# Substitutions in an antibody against La-related protein 7

The starting design is an antibody Fv set against a largely helical face of the HTH La-type RNA-binding domain of mouse La-related protein 7.

Target sequence: RSRVKQVLADIAKQVDFWFGDANLHKDKFLREQIEKSRDGYVDISLLVSFNKMKKLTTDGKLIARALKSSSVVELDLEGTRIRRKKPLGERPKDE

Starting design: VH: QVQLQESGPGLVKPSQTLSLTCSFSGFSLTDSLNGVGWIRQPSGKGLEWLAHIAYDDDKDYNPSLKSRLTISKDTSKNQVSLKITSVTAADTAVYFCAHVHQNLGDFSYWGQGTLVTVSS VL: DIQMTQSTSSLSASVGDRVTITCRASQSISKSLNWYQQKPGKAVKLLIYYASNLQSGVPSRFSGSGSGTDYTLTISSLQQEDFATYFCQQTYTDSWTFGQGTKLEIK

Structure prediction before any mutation:
Amino acid sequence: RSRVKQVLADIAKQVDFWFGDANLHKDKFLREQIEKSRDGYVDISLLVSFNKMKKLTTDGKLIARALKSSSVVELDLEGTRIRRKKPLGERPKDE
Amino acid sequence: QVQLQESGPGLVKPSQTLSLTCSFSGFSLTDSLNGVGWIRQPSGKGLEWLAHIAYDDDKDYNPSLKSRLTISKDTSKNQVSLKITSVTAADTAVYFCAHVHQNLGDFSYWGQGTLVTVSS
Amino acid sequence: DIQMTQSTSSLSASVGDRVTITCRASQSISKSLNWYQQKPGKAVKLLIYYASNLQSGVPSRFSGSGSGTDYTLTISSLQQEDFATYFCQQTYTDSWTFGQGTKLEIK
């Protein structure tokens, strides 16, 4: 059992949660970052700024490695940005 | 509407434990975007972050004070508590609680603050 | 710990002025910087988060900018209600720190 393998799994779980439909419905900041991008990509460096990511790693390469097998997000060619595999749908009106 | 209100003892004697409670409404600690933090301000001075607790009970403490601080939550009551042990006159301040945006760490909404005086 | 420095402790200005308040971090904080407004007897109010994002309900005359170590809060046309003390805060590390504050006073 590898501690690196556990950290990779934890990173992937956290990112898949952030970019999941339920979280993006509520997280205005992250949703706006996605919407500002032409191709829906968000820099991995933004994710390093999030509190829970800082407790897992500050290494963007480790984050990229963790996400290679994700079913929720995909990496760009350089491995420095990610986007949802599934386009973000229109958010239901709350008020 | 998000509202937070601090309650505390007003006056505490040196060496005792200071206990504070934050009661809030308009958000819940069942939501992964939410946390609650504590900040204090001595009279005429700046702001000092003390501690933060997230929806999932993850906690962060100001390293200079960590050995004296305990933060806890009661999600069903919409309350967060802070204890500061072994208080001195240096702990006299207005104490604020505030909503914390879980990802960015900003204090989005603040209570009005409660004054705690440490005096013999 | 990252030290946050607001080099001006007090700034005098008139209604209608453009005002800039600066905040410098002791190391790069990658835009993990927030701005707050404090008035006596009032709850502290978040103005700007993540360097440049305007909090809901904050007037558009407030804006934030900066990167690396140098950040600014700008009030494009000062109003009577804007006389207050302004604090920056970094959240880049797990030890969150505030600047000392800049008091904006009527001239």

Numbering is sequential along each chain. Antibody residues are marked heavy or light, and unmarked residues belong to the target.

In CDR-H3, heavy Asn103 hydrogen-bonds to Trp18, Asp27 and the Asn51 backbone, while heavy Leu104 rests on Phe29 and Phe50. CDR-H2 aspartates pair with Lys52 and Lys55, light-chain tyrosines cover Phe29, and the CDR-L3 backbone hydrogen-bonds to Lys54.

All structures and binding effects here are computed and would need confirming by experiment. Each candidate is built on the best design so far, called the template.

## 1. Heavy Y55W

Heavy Tyr55, in CDR-H2, lies against Lys52. What does Y55W do to predicted binding?

It improves it, and this candidate becomes the template. The tryptophan finds no lasting partner, although light Asn53 now meets Phe29. These contacts do not readily explain the gain.

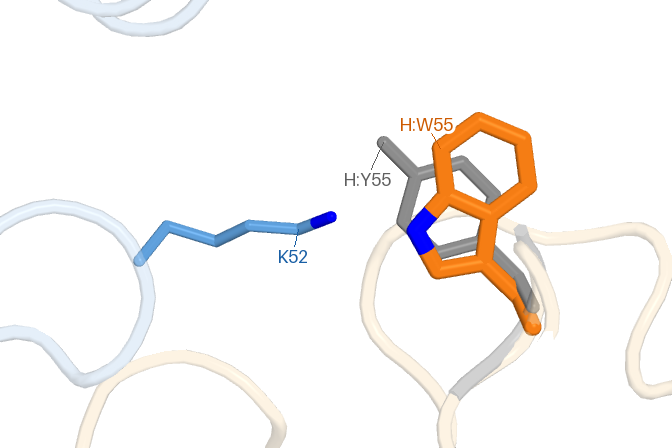
Heavy Y55W near target Lys52, with the old side chain gray, the new one orange and the target blue. Dashes in these pictures mark polar contacts in a single prediction; some don't hold up in repeat predictions, and the text doesn't count them.

## 2. Heavy W55Y, light D94L

Neither heavy Trp55 nor light Asp94, in CDR-L3, touches the target consistently. Would this candidate outcompete the template?

Plausibly not; they are predicted to be evenly matched, so the template stays. Light Leu94 lies along Lys54 and Lys55, and heavy Tyr55 grazes Lys52. The leucine may offset the cost of giving up tryptophan.

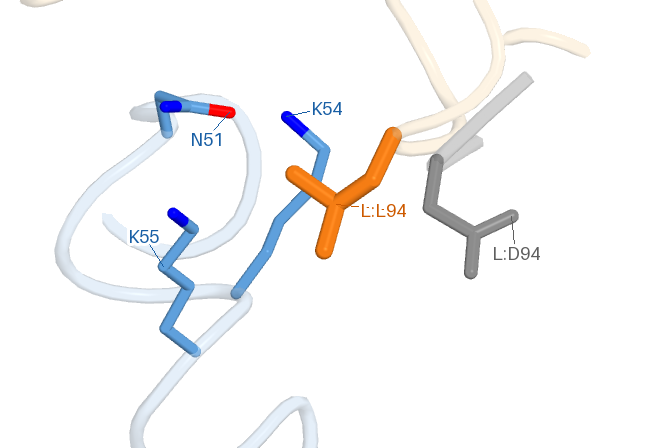
Light D94L with target Asn51, Lys54 and Lys55.

## 3. Heavy N103T and L104F, light Y50F

Heavy Asn103 bonds to Trp18 and Asp27, heavy Leu104 contacts Phe29 and Phe50, and light Tyr50, in CDR-L2, covers Phe29 and Leu46. Do these substitutions weaken or strengthen binding?

They weaken it greatly in the model. Heavy Thr103 keeps the Asn51 backbone bond but loses Trp18 and Asp27. Both phenylalanines reach Ser49, and light Phe50 leaves Phe29. Lost polar bonds or crowding could be responsible.

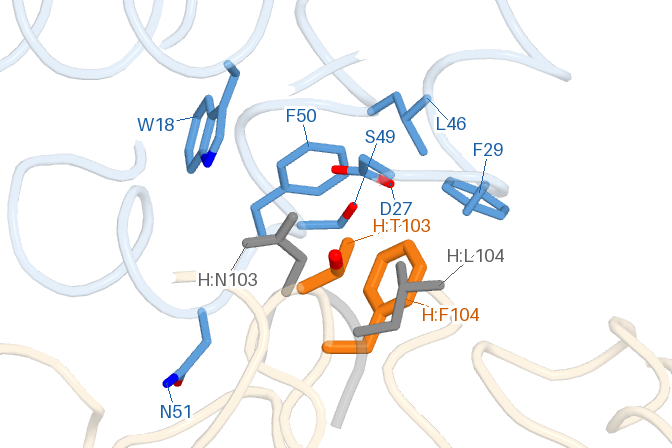
Heavy N103T and L104F with target Trp18, Asp27, Phe29 and Phe50.

## 4. Heavy K59A

Heavy Lys59, in CDR-H2, only brushes Lys55. How does K59A affect binding?

Essentially no effect is predicted, and it is not kept. Alanine is just as peripheral, while light Tyr50 picks up Ser49. This lysine probably contributes little to the interface.

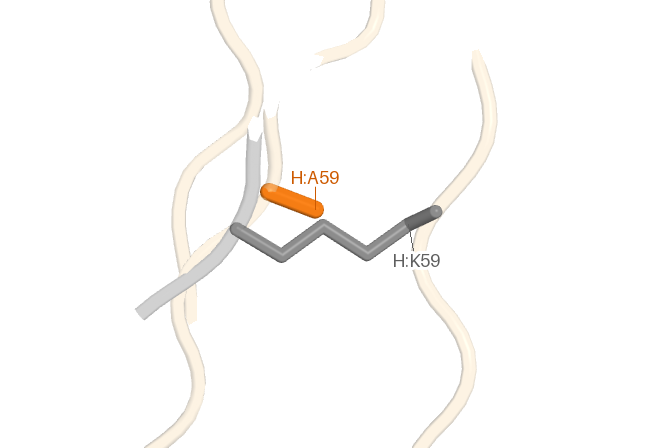
Heavy K59A, with no target residue near enough to draw.

## 5. Heavy D58N, light Y50H and N53Y

Heavy Asp58 forms salt bridges with Lys52 and Lys55. In CDR-L2, light Tyr50 touches Phe29 and Leu46, and light Asn53 touches Phe29. Would this variant beat the template to the target?

No, it is expected to lose heavily. The model cannot place it reliably, so its contacts are unknown. Removing a charge while reshaping the surface over Phe29 may disturb both patches at once.

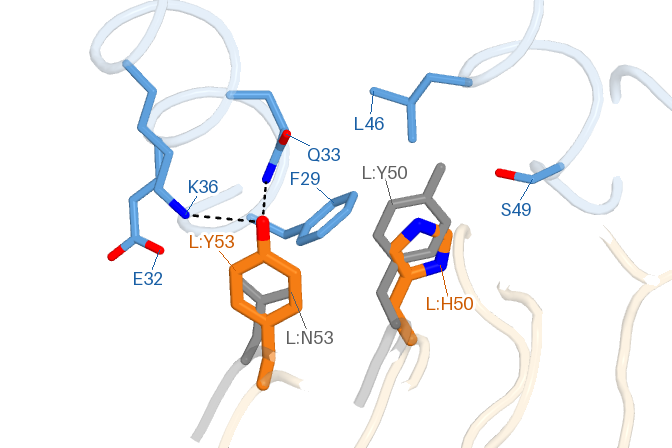
Light N53Y and Y50H with target Phe29, Glu32, Gln33 and Leu46.

## 6. Heavy D31E, W55Y and H101N

Heavy Asp31, in CDR-H1, pairs with Lys26; heavy Trp55 has no regular partner; and heavy His101, in CDR-H3, skims Asp27. Is binding weaker or stronger after these substitutions?

It is predicted to be stronger, and all three enter the template. Heavy Glu31 only grazes Lys26, heavy Tyr55 grazes Phe17, and heavy Asn101 makes no persistent contact. Heavy Asp58 also loses Lys52, so the contacts leave this gain unexplained.

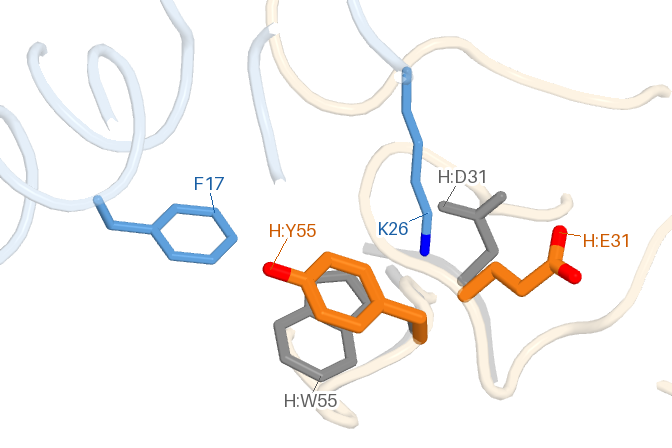
Heavy D31E and W55Y with target Phe17 and Lys26.

## 7. Heavy N103H and L104I

Heavy Asn103 engages Trp18, Phe50 and the Asn51 backbone, while heavy Leu104 spans Phe29 and Phe50. What does this pair do to binding?

It impairs predicted binding. Histidine trades the Trp18 hydrogen bond for one to Asp27, isoleucine loses Phe50, and light Asn53 leaves Phe29. Isoleucine branches nearer the backbone than leucine and may fit the aromatic patch less well, though neither substitution is tested alone.

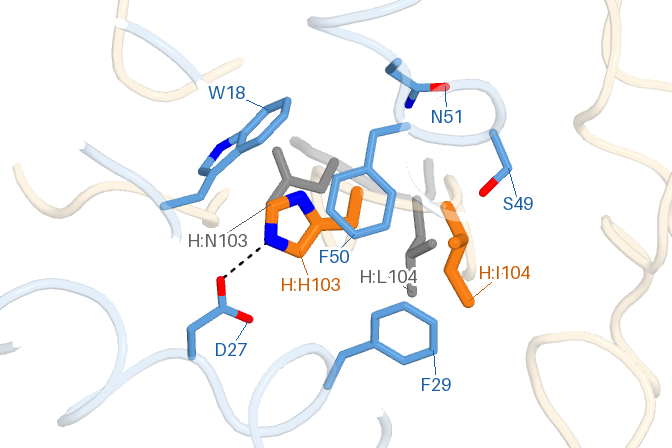
Heavy N103H and L104I with target Trp18, Asp27, Phe29 and Phe50.

## 8. Heavy N103H and S108D

Heavy Asn103 sits against Trp18 and Phe50, whereas heavy Ser108, later in CDR-H3, has no settled contact. Would this candidate outcompete the template?

Probably not; their computed binding is similar, and the template stands. Histidine keeps Trp18, Phe50 and the backbone bond and hydrogen-bonds to Asp27, while heavy Asp108 stays unengaged. Histidine thus seems tolerable, which casts suspicion on heavy L104I in candidate 7.

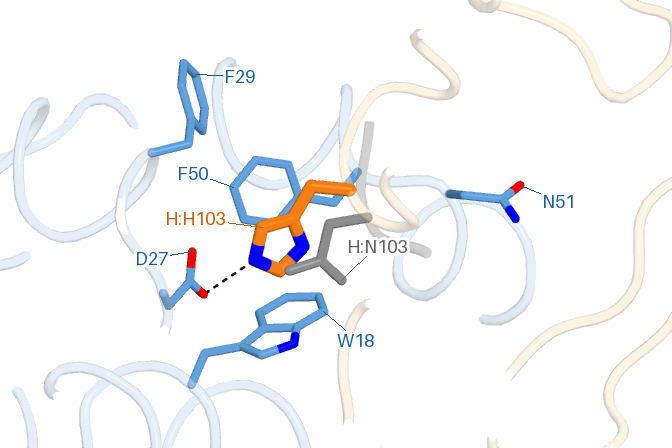
Heavy N103H with target Trp18, Asp27, Phe50 and Asn51.

## 9. Heavy Y55W, light S32N

Heavy Tyr55 brushes Phe17, and light Ser32, in CDR-L1, brushes Ser49 and Lys54. Do these substitutions weaken or strengthen binding?

They strengthen it slightly in the prediction, and both are carried forward. Heavy Trp55 settles on Phe17, light Asn32 meets Ser49, and heavy Glu31 gains a salt bridge to Lys26. The larger side chains plausibly close small gaps, though their shares cannot be separated.

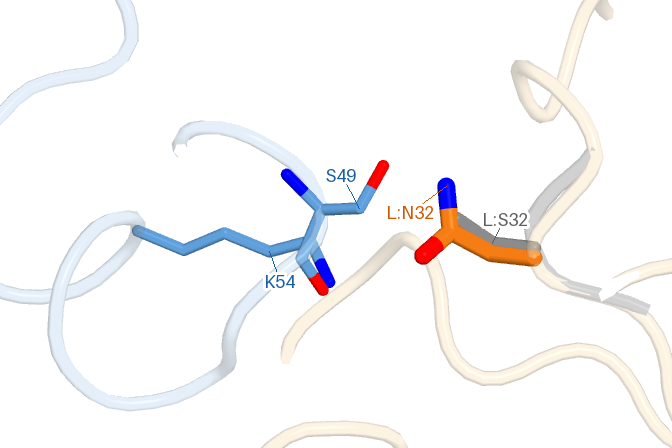
Light S32N with target Ser49 and Lys54.

## 10. Light Y49E

Light Tyr49, a framework residue, leans on Phe29. What does Y49E mean for binding?

Modelled binding suffers. Glutamate hardly reaches Phe29, and light Asn53 loses it too. New contacts from light Ser56 to Lys28 and light Tyr92 to Lys54 do not compensate. A carboxylate is probably a poor replacement for a ring against phenylalanine.

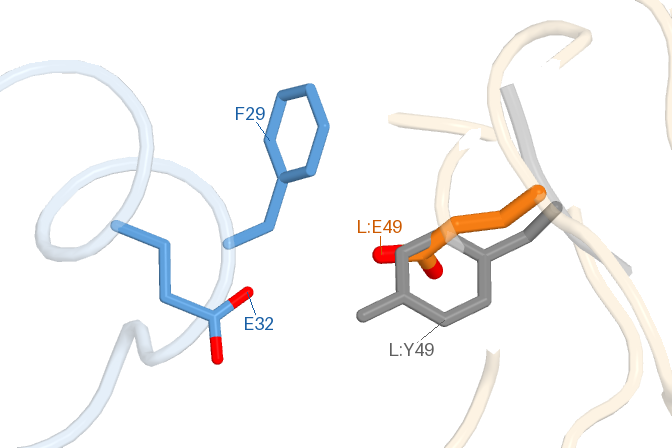
Light Y49E with target Phe29 and Glu32.

## 11. Heavy N34L, light W96L

Heavy Asn34, in CDR-H1, hydrogen-bonds to Lys26, and light Trp96, in CDR-L3, grazes Asn51. Would the leucine variant win against the template?

No, it is predicted to lose narrowly. Neither leucine holds the target, and heavy Glu31, Trp55 and Gln102 lose Lys26, Phe17 and Lys52, respectively. Either original side chain may help position the neighboring loops.

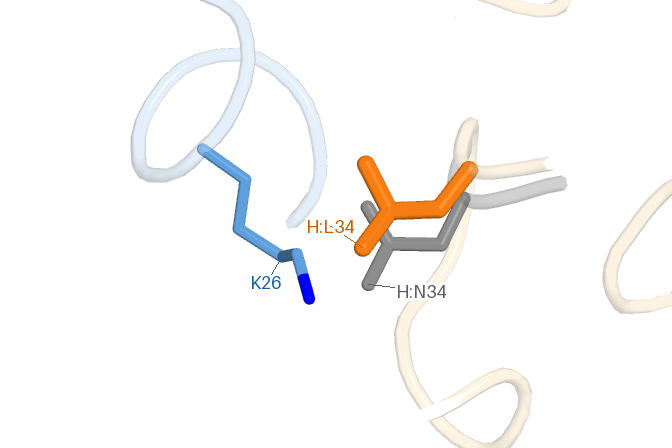
Heavy N34L with target Lys26.

## 12. Heavy Q102L

Heavy Gln102, in CDR-H3, lies along Lys52. Does Q102L loosen or tighten binding?

The model says it loosens it. Leucine only skims Asn51, heavy Glu31 loses its salt bridge, and heavy Asn103 gains an Asp27 bond but gives up packing against Trp18. Glutamine's polar tip likely suits this charged neighborhood better.

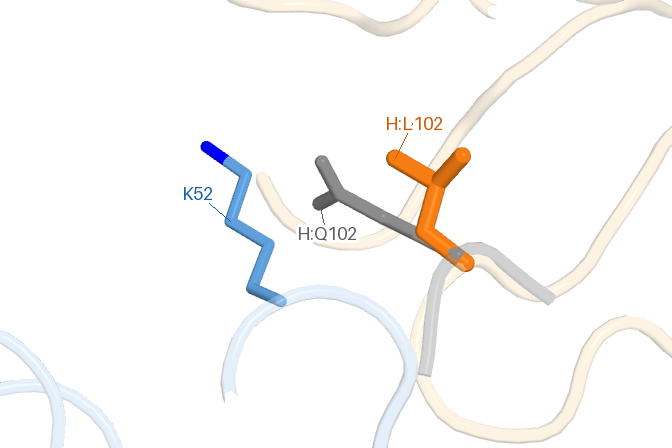
Heavy Q102L with target Lys52.

## 13. Heavy D60W, light N53F

Heavy Asp60, in CDR-H2, hydrogen-bonds to Asn51 and pairs with Lys55, while light Asn53 touches Phe29. How do these aromatics affect binding?

They impair it in the model. Tryptophan spreads over Asn51, Lys52 and Lys55 without the hydrogen bond or salt bridge, and light Phe53 keeps Phe29. Heavy Glu31 also loses its bridge. Added bulk may not repay the lost charge pairing, though either substitution could contribute.

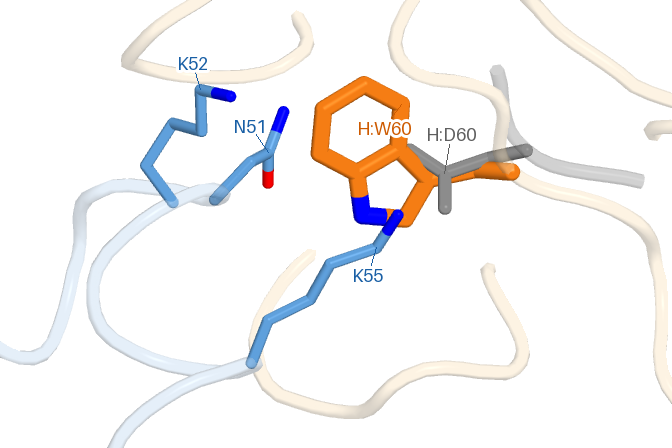
Heavy D60W with target Asn51, Lys52 and Lys55.

## 14. Heavy D58E

Heavy Asp58 forms a salt bridge with Lys55. Would D58E outcompete the template?

Plausibly not; the predictions are level, and aspartate stays. Glutamate preserves the bridge and lies against Lys52 and Lys55, while heavy Glu31 loses its bridge and heavy Gln102 leaves Lys52. Charge may matter more than length here.

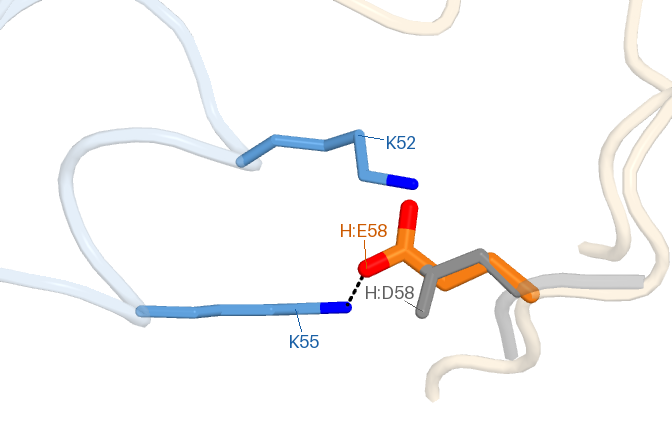
Heavy D58E with target Lys52 and Lys55.

## 15. Heavy N34D, light N32Y

Heavy Asn34 bonds to Lys26, and light Asn32 rests on Ser49. Does this pair weaken or strengthen binding?

It sharply weakens predicted binding. Aspartate scarcely reaches Lys26, while tyrosine keeps Ser49 and bonds to the Leu46 backbone. Contacts shift widely, with heavy Trp55 leaving Phe17 and light Asn53 leaving Phe29. The bulky ring may nudge the antibody out of position, but this pair alone cannot show that.

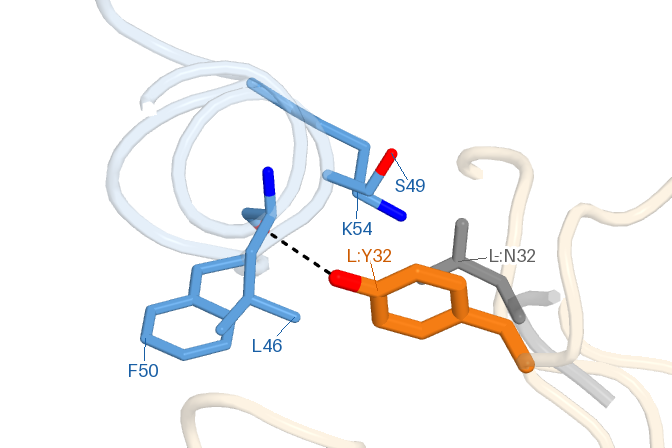
Light N32Y with target Leu46, Ser49, Phe50 and Lys54.

## 16. Heavy L33W and N103V

Heavy Leu33, in CDR-H1, contacts Asp27, and heavy Asn103 holds Trp18, Phe50 and Asn51. What happens to binding with both replaced?

It is predicted to fall steeply, and no dependable binding arrangement emerges. Valine's side chain cannot hydrogen-bond and tryptophan needs more room than leucine, so either might unseat the loops.

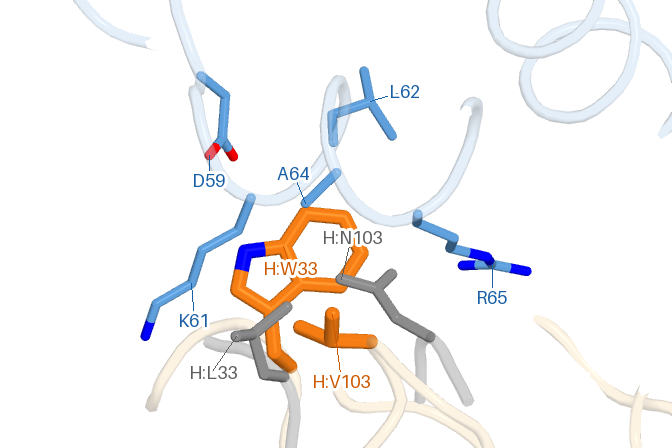
Heavy N103V and L33W, with the old binder laid onto the new pose, near target Asp59, Lys61, Leu62, Ala64 and Arg65.

## 17. Heavy N34D

Heavy Asn34, hydrogen-bonded to Lys26, now changes alone. Would this variant displace the template from the target?

Probably not; they look evenly matched in the model, so asparagine stays. Aspartate makes no stable contact, and other contacts shift, with light Tyr92 gaining a backbone bond to Lys54. The Lys26 bond seems dispensable, which implicates light N32Y, alone or in combination, in candidate 15.

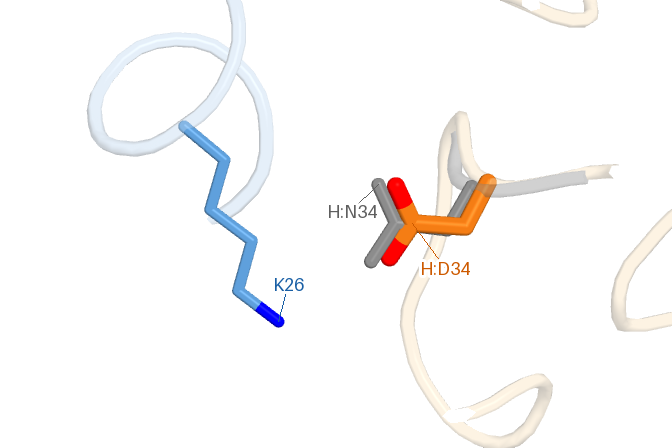
Heavy N34D with target Lys26.

## 18. Heavy L33I and L104F

Heavy Leu33 touches Asp27, and heavy Leu104 nestles against Phe29 and Phe50. Do these substitutions make binding weaker or stronger?

Far weaker, by prediction. Isoleucine keeps Asp27 and phenylalanine adds Leu46 and Ser49, but heavy Asn103 loses Trp18. The ring may push its neighbor aside. Candidate 3 fits that reading, although heavy L104F is never isolated.

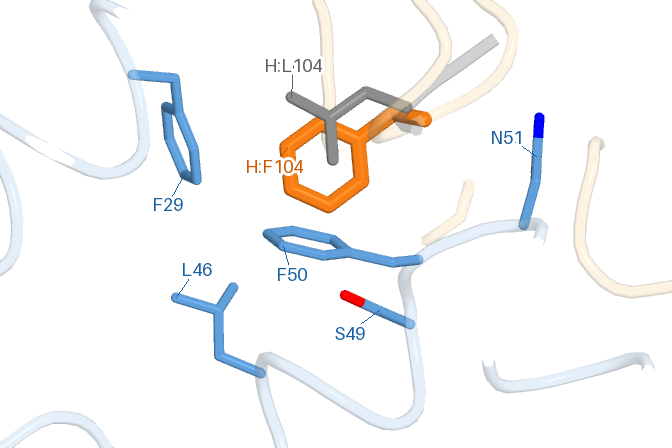
Heavy L104F with target Phe29, Leu46, Ser49 and Phe50.

## 19. Heavy N103W, light N32Y and Y50I

Heavy Asn103 engages Trp18, Phe50 and Asn51, light Asn32 meets Ser49, and light Tyr50 covers Phe29 and Leu46 while bonding to Ser49. Would this candidate outcompete the template?

No, it is expected to lose by a wide margin, and its placement is too uncertain to assign contacts. It repeats the suspect light N32Y, and may also overfill the Trp18 site and uncover Phe29.

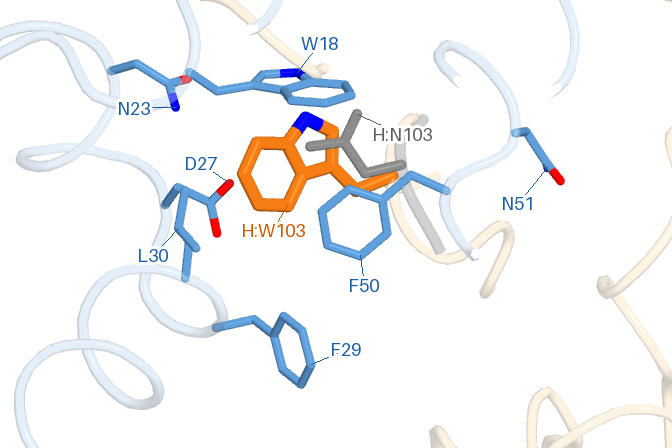
Heavy N103W with target Trp18, Asp27, Phe29 and Phe50.

## What this target wants

The overall best is candidate 9, which carries heavy D31E, Y55W and H101N and light S32N. It is predicted to bind far better than the start, with a confidently modelled interface.

Final design: VH: QVQLQESGPGLVKPSQTLSLTCSFSGFSLTESLNGVGWIRQPSGKGLEWLAHIAWDDDKDYNPSLKSRLTISKDTSKNQVSLKITSVTAADTAVYFCAHVNQNLGDFSYWGQGTLVTVSS VL: DIQMTQSTSSLSASVGDRVTITCRASQSISKNLNWYQQKPGKAVKLLIYYASNLQSGVPSRFSGSGSGTDYTLTISSLQQEDFATYFCQQTYTDSWTFGQGTKLEIK

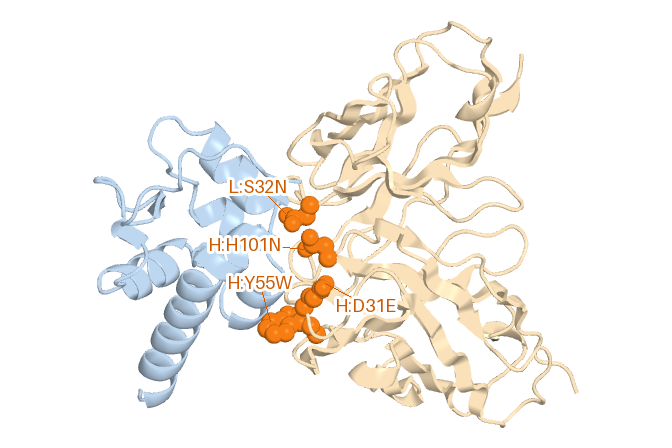
The final complex, with the target pale blue, the binder pale orange and side chains that differ from the start as orange spheres.

At the center, the predictions favor a hydrogen-bonding side chain at heavy 103, asparagine or perhaps histidine, beside Trp18 and Phe50, with its backbone bonded to Asn51. They favor leucine at heavy 104 against Phe29 and Phe50, glutamine at heavy 102, and tyrosines at light 49 and 50 over Phe29.

Around this core, they favor keeping acidic residues at heavy 56, 58 and 60 opposite Lys52 and Lys55, and tryptophan at heavy 55 near Phe17. Heavy Glu31, heavy Asn101 and light Asn32 are supported only in combinations.

The predictions argue against glutamate at light 49 and leucine at heavy 102. Less directly, they disfavor tyrosine at light 32, tryptophan at heavy 60, isoleucine or phenylalanine at heavy 104, and threonine, valine or tryptophan at heavy 103. A larger ring can touch more of this target in a design whose predicted binding is weaker.